Client: The target here is an Rdx family protein, and the site is a chemical patchwork. Arg16, Arg23 and Lys57 are positive, Glu19, Glu26 and Glu64 are negative, and Pro15, Tyr13 and Phe61 offer uncharged surface in between. A binder has to match each charge without wasting the greasy ground. The starting binder is an antibody Fv, numbered sequentially along each chain.

Target: MKIEIEYCVPCGYLPRATEAQTRLLEEFGNRLEAVALKTGRKGVFTFRADGEVIYEKPDVFDIEKIVAEVRSRLPEEPGVQPEGRDLLMGKKH
Starting VH and VL: VH: QVHLEESGGGLVKPGGSLRLSCVASGFTFRNFEMSWIRQAPGKGLEWLSYISAFGLFTSNADSMKGRFTISRDNARSSLYLQVHSLRVEDTAVYYCARLLFNPSTDDEYLDHWGQGTLVTVSS VL: QSALTQPPSASGTPGQRVTISCSGSSSIIGDNPLHWYQQLPGTAPKLLIYSNSNRPSGVPDRFSGSRSGTSASLAISGLRSEDEADYYCAASQQRQYRFVFGTGTKVTVL

Predicted structure:
């Protein structure tokens, strides 16, 4: 599954777009093929999963609802662990 | 019910430092951008700082002159303002406020405020 | 410091209509919607009007907002003693991730 986030550059949506990308990658990791940011026309803020719209204005923007929608479109697999990025236990400069 | 509660204010000498805190409840804190606003006694509202929902982006008013740093801890549902090199003119009530993005109107506004915490800078 | 200008004061007697203006440069006001905040004495500001003319739940319909070009107005119909407060207009500069407040208007009920 590829996620595309299309956002209006002059509208100031970059923080919301970038942070939604981060949240999706943290939750699903390699269960997603990609989460891409795409610059769009004025006023656009649209999330697509494999080309199908899963969020767009004027719907309330809620990252956790978007995560739930993506989860419902992925196969549930027993024992699949969330992707973790907090395990840097080693010594590193 | 959305609730914001500031703390960490008090009396401090010029040149001192303070860490203001804002604890949030009644909403999913990490879904919301936040701001700090201050109000000197008898004066108007002054916007100070903005932070994105995950803290990756910040913006500060020019009046802060690099002395104030906004941060957040989403695991604790907490917003912070670190203030350094305090001056008498920094005496104010400091408010935290939630920034609501309204995609219907393509707009954003501070829809809920805390009750504020008083910072007094005096010798 | 503020780019949004309001009259410093306004007054009326109970039952009157009071109007507060808000104006600024086209770079601040332009197409950006304007909001209004009420600050009762000794309390935190409260959202009164959002996106030019919308009332949050719990705000009486005697409060109304309007917009014409780079000018905005808050009107208080049927003025009541509890309306004695400071009123601020505000705008988001979304592109710069900034927020701007007006200079504030003290409303006095005579």
């Amino acid at each position: 599954m590829k996620i595309e986030i299309e956002y209006c550059v002059p509208c100031g949506y970059l923080p919301r777009a970038t942070e939604a990308q981060t949240r999706l990658l943290e939750e699903f990791g390699n269960r997603l093929e990609a989460v891409a940011l795409k610059t769009g026309r004025k006023g656009v803020f649209t999330f697509r999963a494999d080309g199908e719209v899963i969020y767009e204005k004027p719907d309330v923007f809620d990252i956790e609802k978007i995560v739930a929608e993506v989860r419902s479109r992925l196969p549930e697999e027993p024992g699949v662990q969330p992707e973790g990025r907090d395990l840097l236990m080693g010594k590193k400069h | 019910q959305v609730h914001l509660e500031e703390s960490g204010g008090g009396l401090v000498k010029p040149g001192g430092s303070l860490r203001l805190s804002c604890v949030a409840s009644g909403f999913t804190f990490r879904n919301f951008e936040m701001s700090w606003i201050r109000q000197a006694p008898g004066k108007g509202l002054e916007w100070l700082s903005y932070i994105s929902a995950f803290g990756l982006f910040t913006s500060n008013a020019d009046s802060m002159k690099g002395r104030f740093t906004i941060s957040r801890d989403n695991a604790r549902s907490s917003l912070y303002l670190q203030v350094h090199s305090l001056r008498v003119e920094d005496t104010a009530v400091y408010y935290c406020a939630r920034l609501l993005f309204n995609p219907s109107t393509d707009d954003e506004y501070l829809d809920h405020w805390g009750q504020g915490t008083l910072v007094t800078v005096s010798s | 410091q503020s780019a949004l200008t309001q009259p410093p004061s306004a007054s009326g007697t109970p039952g009157q209509r009071v109007t507060i203006s808000c104006s600024g440069s086209s770079s601040i006001i332009g197409d950006n919607p304007l909001h209004w905040y009420q600050q009762l004495p000794g309390t935190a500001p409260k959202l009164l009007i959002y996106s030019n003319s919308n009332r949050p739940s719990g705000v009486p319909d005697r409060f109304s907002g309007s917009r014409s070009g780079t000018s905005a107005s808050l009107a208080i119909s049927g003025l009541r003693s509890e309306d004695e407060a400071d009123y601020y207009c505000a705008a988001s500069q979304q592109r710069q991730y900034r927020f701007v407040f007006g200079t504030g208007t003290k409303v006095t009920v005579l």

Consultant: One caution first: the structures are computed, and every effect on binding discussed here is a computed interface score, not a laboratory result.

Client: Take arginine 30 to tyrosine in CDR-H1 of VH. The arginine forms a salt bridge with the target's Glu64. What happens?

Consultant: This mutant is predicted to bind about as tightly as the start, which remains the best design so far. Tyr30 rests against Glu64 instead. Contact through the ring may roughly make up for the lost charge pairing.

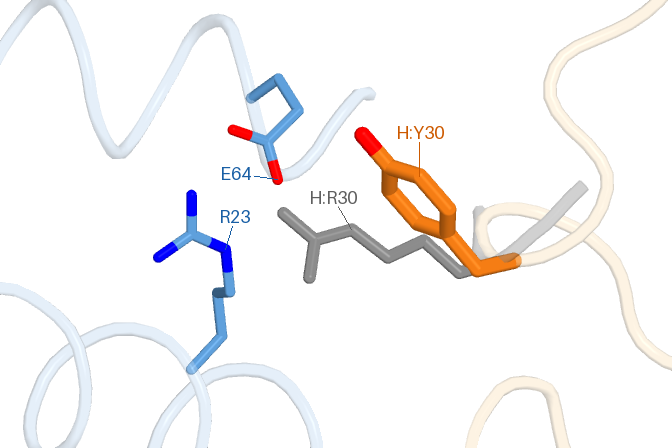
Mutation of VH arginine 30 to tyrosine: old side chain gray, new one orange, target residues Arg23 and Glu64 blue. The close-ups each come from a single predicted structure, whose polar contacts are dashed; the text counts only contacts that most of the models share.

Client: Next, a double mutant: serine 52 to asparagine in CDR-H2 of VH, and tyrosine 97 to arginine in CDR-L3 of VL. Ser52 hydrogen-bonds to Glu19, and Tyr97 lies against Gly12 and Pro15.

Consultant: It is predicted to bind far more weakly, so neither mutation is kept. Asn52 still hydrogen-bonds to Glu19 and adds a bond to the backbone of Pro15. Arg97 keeps Pro15 but sits near the target's Arg16, where two positive charges probably repel. The pair leaves each mutation's share unsettled.

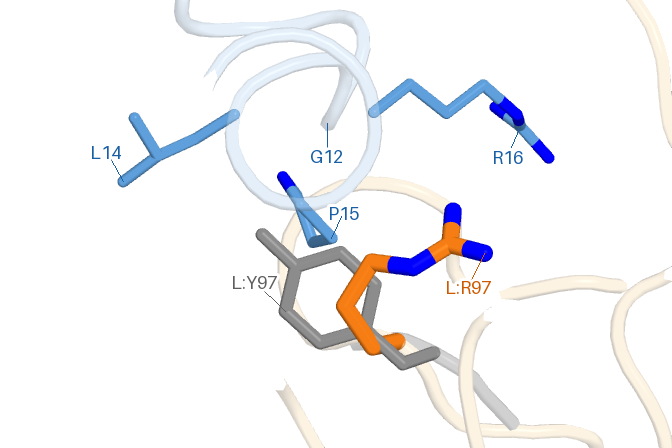
Mutation of VL tyrosine 97 to arginine, with target residues Gly12, Leu14, Pro15 and Arg16.

Client: Now phenylalanine 54 to lysine in CDR-H2 and glutamate 108 to valine in CDR-H3, both in VH. Phe54 covers Glu19 and Arg23 while its backbone hydrogen-bonds to Glu19; Glu108 forms a salt bridge with Arg16.

Consultant: The prediction is probably weaker binding, with some doubt, and the best design so far stands. Lys54 keeps the backbone bond and gains a salt bridge with Glu26, but Val108 has almost no contact with Arg16. One salt bridge appears as another goes, so the balance is hard to read, and the two effects can't be separated.

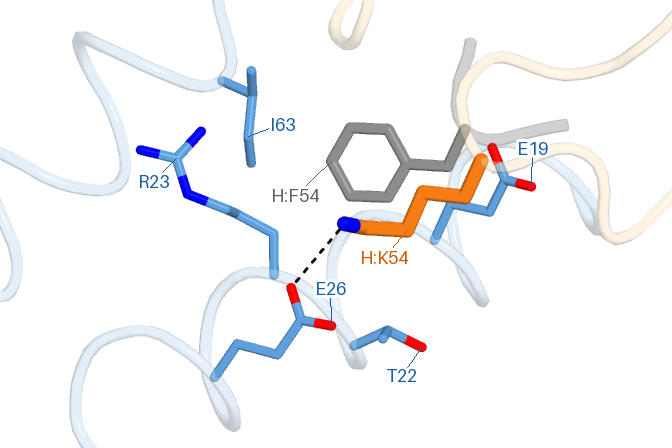
Mutation of VH phenylalanine 54 to lysine, with target residues Glu19, Thr22, Arg23, Glu26 and Ile63.

Client: What about glutamine 94 to phenylalanine in CDR-L3 of VL? The glutamine only grazes Cys11 and Gly12.

Consultant: This mutant is predicted to bind more tightly, and Phe94 is carried forward. The new ring lies against Tyr13 and Arg16. A large aromatic side chain likely uses this surface better than a polar one with little to hold.

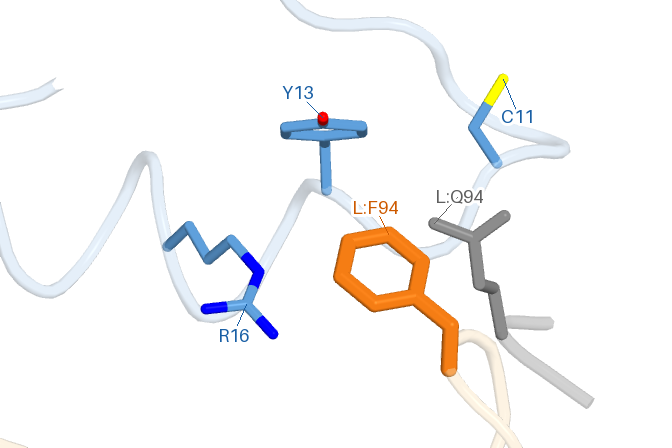
Mutation of VL glutamine 94 to phenylalanine, with target residues Cys11, Tyr13 and Arg16.

Client: With Phe94 in place, consider proline 103 to arginine in CDR-H3 of VH together with phenylalanine 94 to leucine in VL. Pro103 rests on Lys57; Phe94 covers Tyr13 and Arg16.

Consultant: The double mutant is predicted to bind far more weakly and is dropped. The binder shifts on the target. Arg103 touches Val60 and its backbone hydrogen-bonds to Lys57, while Leu94 reaches Cys11 instead of Tyr13 and Arg16. A positive side chain near Lys57 and a lost ring are both plausible causes, but this pair can't apportion blame.

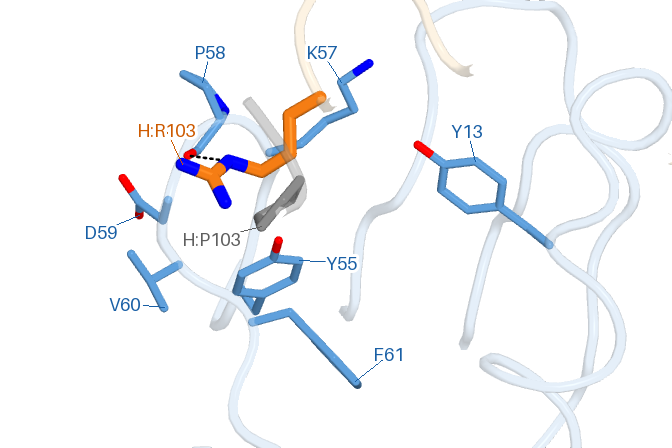
Mutation of VH proline 103 to arginine, with target residues Tyr13, Tyr55, Lys57, Pro58, Asp59, Val60 and Phe61.

Client: Then aspartate 106 to tyrosine in CDR-H3 of VH. The aspartate contacts Tyr13, hydrogen-bonds to it, and forms a salt bridge with Lys57.

Consultant: It is predicted to bind more weakly, so Asp106 stays. Tyr106 covers Cys11 and Tyr13 but has no charge to offer Lys57. The extra aromatic contact apparently doesn't repay the lost salt bridge and hydrogen bond.

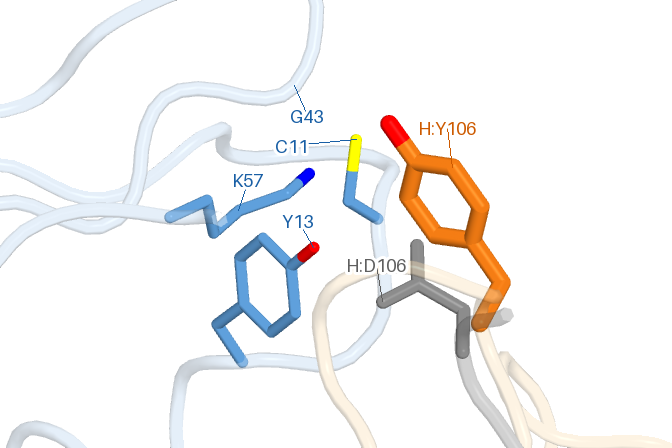
Mutation of VH aspartate 106 to tyrosine, with target residues Cys11, Tyr13, Gly43 and Lys57.

Client: How about phenylalanine 57 to tyrosine in CDR-H2 of VH? The phenylalanine sits on Pro15.

Consultant: No real change: the mutant is predicted to bind about equally tightly, and Phe57 is retained. Tyr57 keeps Pro15 and adds contact and a hydrogen bond with Thr18. Keeping the aromatic ring probably matters more here than adding a hydroxyl.

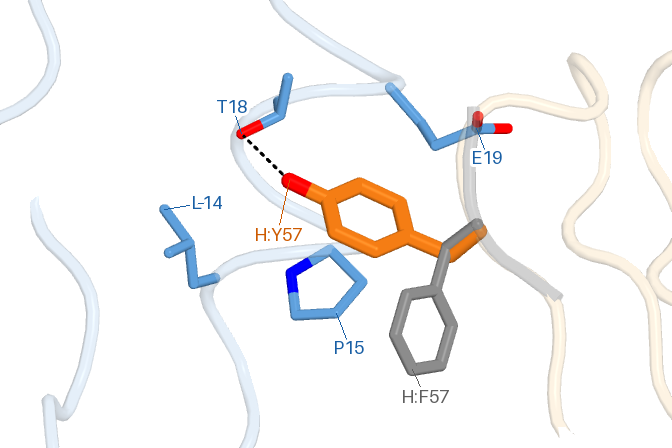
Mutation of VH phenylalanine 57 to tyrosine, with target residues Leu14, Pro15, Thr18 and Glu19.

Client: And glycine 55 to serine, also in CDR-H2 of VH? The glycine has only marginal contact with Glu19.

Consultant: Binding is again predicted to be about the same, and the best design so far keeps its glycine. Ser55 has the same marginal contact, so a small polar side chain seems to find little to gain or lose.

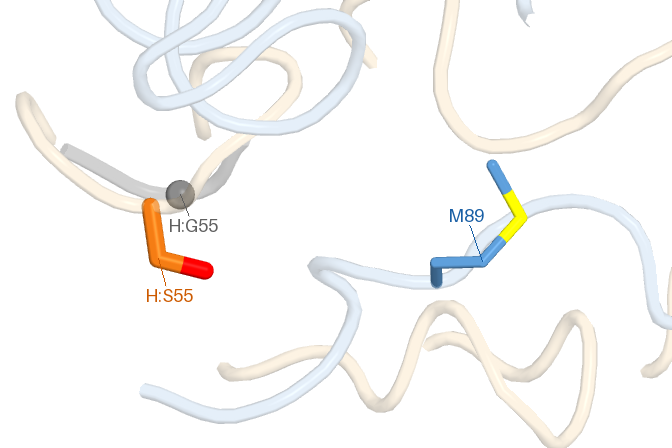
Mutation of VH glycine 55 to serine, with target residue Met89.

Client: Now phenylalanine 54 to leucine in CDR-H2 of VH, with glutamine 96 to glutamate in CDR-L3 of VL. Phe54 lies against Thr22, Arg23 and Glu26 and its backbone hydrogen-bonds to Glu19. Gln96 has no lasting contact with the target.

Consultant: This mutant is predicted to bind more tightly, and both mutations are carried forward. Leu54 keeps the backbone bond and covers Glu19, Thr22 and Arg23, while nearby Leu56 also reaches Thr22. Glu96 still has no lasting contact. A compact greasy side chain may suit position 54, but the pair doesn't prove which mutation helps.

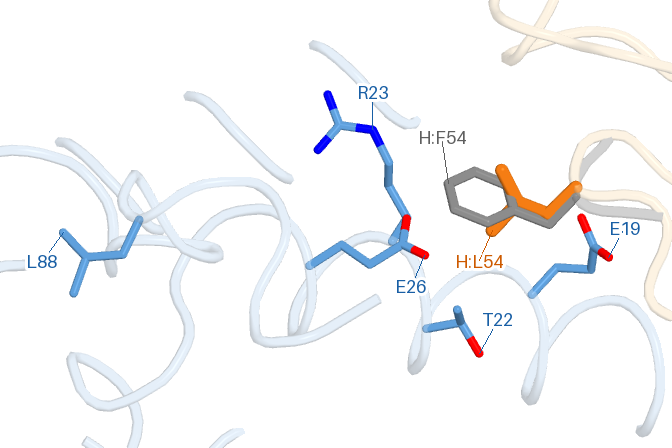
Mutation of VH phenylalanine 54 to leucine, with target residues Glu19, Thr22, Arg23, Glu26 and Leu88.

Client: From that design, take asparagine 31 to histidine in CDR-H1 of VH. The asparagine touches Ile63 and Glu64 and hydrogen-bonds to Glu64.

Consultant: The histidine mutant is predicted to bind more weakly, so Asn31 stays. His31 shows the same contacts, including the hydrogen bond, so they don't explain the loss.

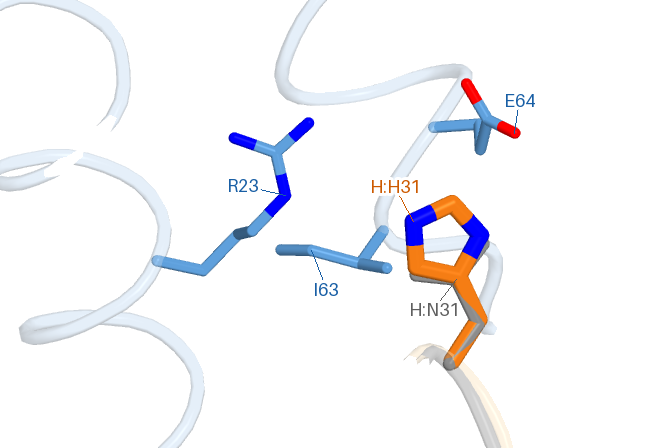
Mutation of VH asparagine 31 to histidine, with target residues Arg23, Ile63 and Glu64.

Client: What does serine 104 to phenylalanine do in CDR-H3 of VH? The serine hydrogen-bonds to the backbone of Pro58.

Consultant: It is predicted to bind about as tightly, leaving the best design so far unchanged. Phe104 lies against Pro58 without that hydrogen bond. Greasy contact probably offsets the lost polar one.

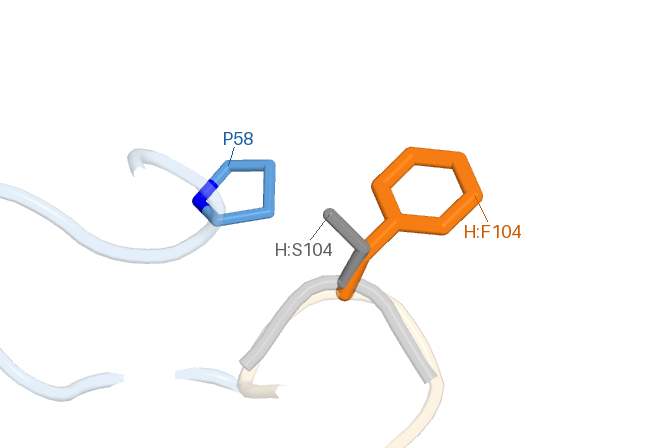
Mutation of VH serine 104 to phenylalanine, with target residue Pro58.

Client: Next come glycine 55 to histidine and proline 103 to lysine, both in VH. Gly55 just brushes Glu19, and Pro103 makes only light contacts around Tyr13, Lys57 and Phe61.

Consultant: The double mutant is predicted to bind far more weakly, and both mutations are discarded. His55 still just brushes Glu19. Lys103 touches more, including Tyr13, Phe45 and Phe61, but also sits against Lys57, where like charges probably clash. That fits the earlier Arg103 mutant, though both were tested in pairs.

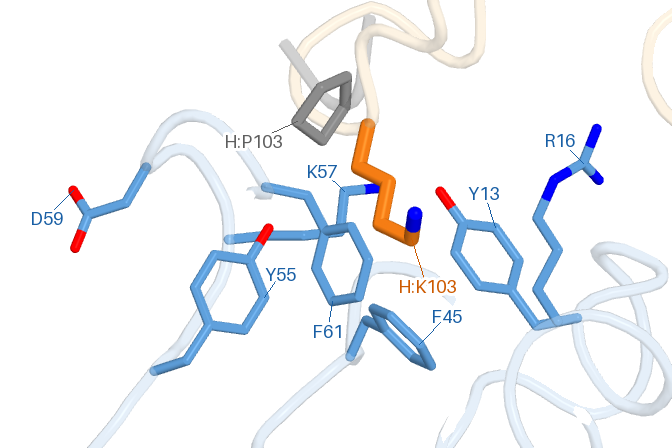
Mutation of VH proline 103 to lysine, with target residues Tyr13, Arg16, Phe45, Tyr55, Lys57, Asp59 and Phe61.

Client: Consider glutamate 33 to tryptophan in CDR-H1 of VH plus arginine 95 to lysine in CDR-L3 of VL. Glu33 forms a salt bridge with Arg16; Arg95 rests on Cys11.

Consultant: Predicted binding is about the same, so the best design so far keeps Glu33 and Arg95. Trp33 lies against Pro15 and Arg16, and Lys95 stays on Cys11. Tryptophan's broad surface may stand in for the lost salt bridge, although the paired mutation clouds that reading.

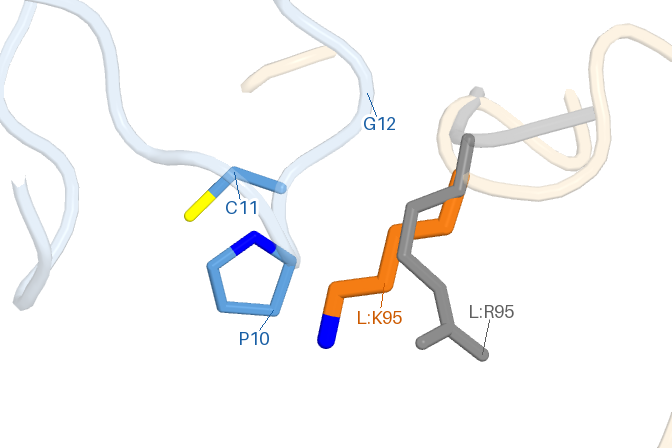
Mutation of VL arginine 95 to lysine, with target residues Pro10, Cys11 and Gly12.

Client: Now serine 52 to arginine alone, in CDR-H2 of VH. The serine touches Glu19 and hydrogen-bonds to it.

Consultant: This one is predicted to bind far more weakly, and Ser52 remains. Arg52 touches Pro15 and Glu19 but comes near the target's Arg16, and Phe94 of VL loses its contact with that residue. Repulsion between the two arginines likely outweighs any attraction to Glu19.

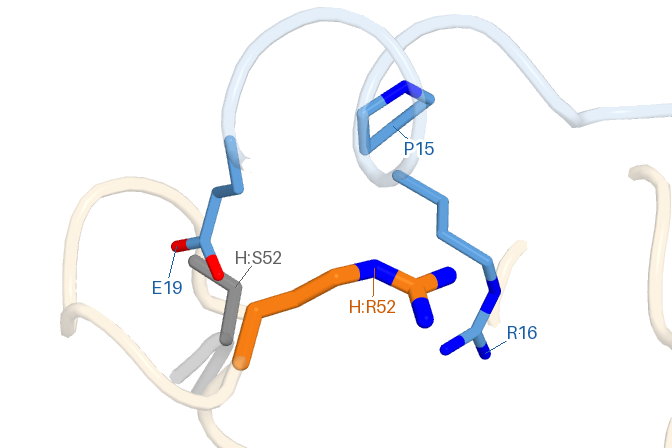
Mutation of VH serine 52 to arginine, with target residues Pro15, Arg16 and Glu19.

Client: Then phenylalanine 57 to isoleucine in VH with phenylalanine 94 to leucine in VL. Phe57 covers Pro15, Thr18 and Glu19; Phe94 covers Tyr13 and Arg16.

Consultant: The prediction is far weaker binding, and both rings stay. Ile57 keeps only Pro15, and Leu94 keeps only Tyr13. Losing aromatic surface at both places is the likely problem, but the pair doesn't show which loss costs more.

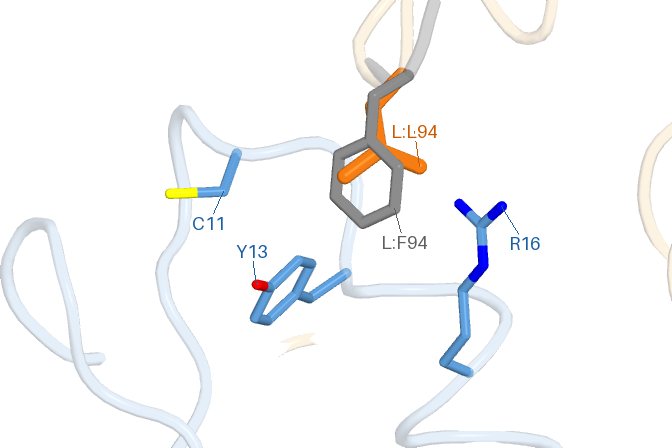
Mutation of VL phenylalanine 94 to leucine, with target residues Cys11, Tyr13 and Arg16.

Client: What of leucine 54 to aspartate in CDR-H2 of VH? The leucine covers Glu19, Thr22 and Arg23, and its backbone hydrogen-bonds to Glu19.

Consultant: It is predicted to bind far more weakly, so Leu54 is kept. The binder settles in a different pose, with Asp54 only skimming Val9. A negative charge is probably unwelcome beside Glu19, and the greasy contact is gone too.

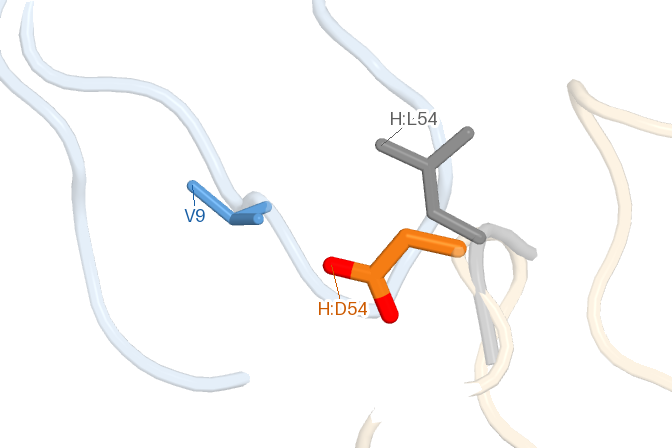
Mutation of VH leucine 54 to aspartate, the old binder laid onto the new pose, with target residue Val9.

Client: Last, alanine 53 to aspartate in the same loop. The alanine's backbone hydrogen-bonds to Glu19.

Consultant: This mutant is also predicted to bind far more weakly, and Ala53 stays. Asp53 loses the backbone bond and hardly meets Glu19, while Asn31 loses its hydrogen bond to Glu64. Repulsion between Asp53 and Glu19 is the likely reason.

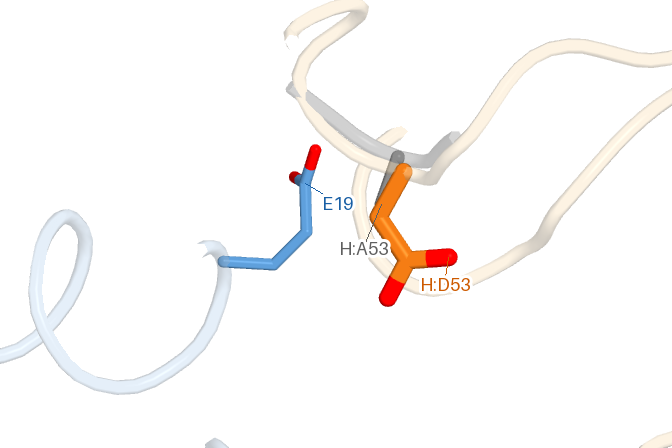
Mutation of VH alanine 53 to aspartate, with target residue Glu19.

Client: So which design finishes best?

Consultant: The one carrying leucine 54 in VH with phenylalanine 94 and glutamate 96 in VL. It is predicted to bind far more tightly than the start.

Final VH and VL: VH: QVHLEESGGGLVKPGGSLRLSCVASGFTFRNFEMSWIRQAPGKGLEWLSYISALGLFTSNADSMKGRFTISRDNARSSLYLQVHSLRVEDTAVYYCARLLFNPSTDDEYLDHWGQGTLVTVSS VL: QSALTQPPSASGTPGQRVTISCSGSSSIIGDNPLHWYQQLPGTAPKLLIYSNSNRPSGVPDRFSGSRSGTSASLAISGLRSEDEADYYCAASQFREYRFVFGTGTKVTVL

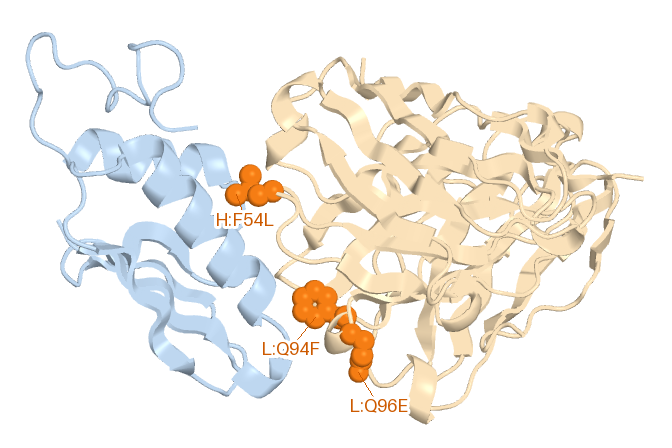
The whole final complex, target pale blue and binder pale orange, with the side chains that differ from the start as orange spheres.

Client: What does this target want from a binder?

Consultant: The predictions favor four things.

First, a CDR-H2 loop that meets Glu19 without negative charge: small Ala53, whose backbone bonds to Glu19, small polar Ser52, and a greasy side chain at 54. Leucine looks best there, though it arrived with Glu96. Aspartate at 53 or 54 is strongly disfavored.

Second, aromatic rings at VH 57, where phenylalanine and tyrosine do equally well, and at VL 94, where phenylalanine beats glutamine on its own. Leucine at 94 appears only in losing pairs.

Third, acids facing the target's positive charges. Asp106 pairs with Lys57, and tyrosine is a poor substitute. Glu33 and Glu108 pair with Arg16, though tryptophan seems tolerable at 33 and the case for Glu108 rests on a doubtful pair.

Fourth, no added positive charge near Arg16 or Lys57. Arginine at VH 52 fails alone; arginine at VL 97, and arginine or lysine at VH 103, fail in pairs.

Asn31 is worth keeping, for reasons the contacts don't reveal. Positions 30 and 104 of VH are more forgiving, as is 55 for serine.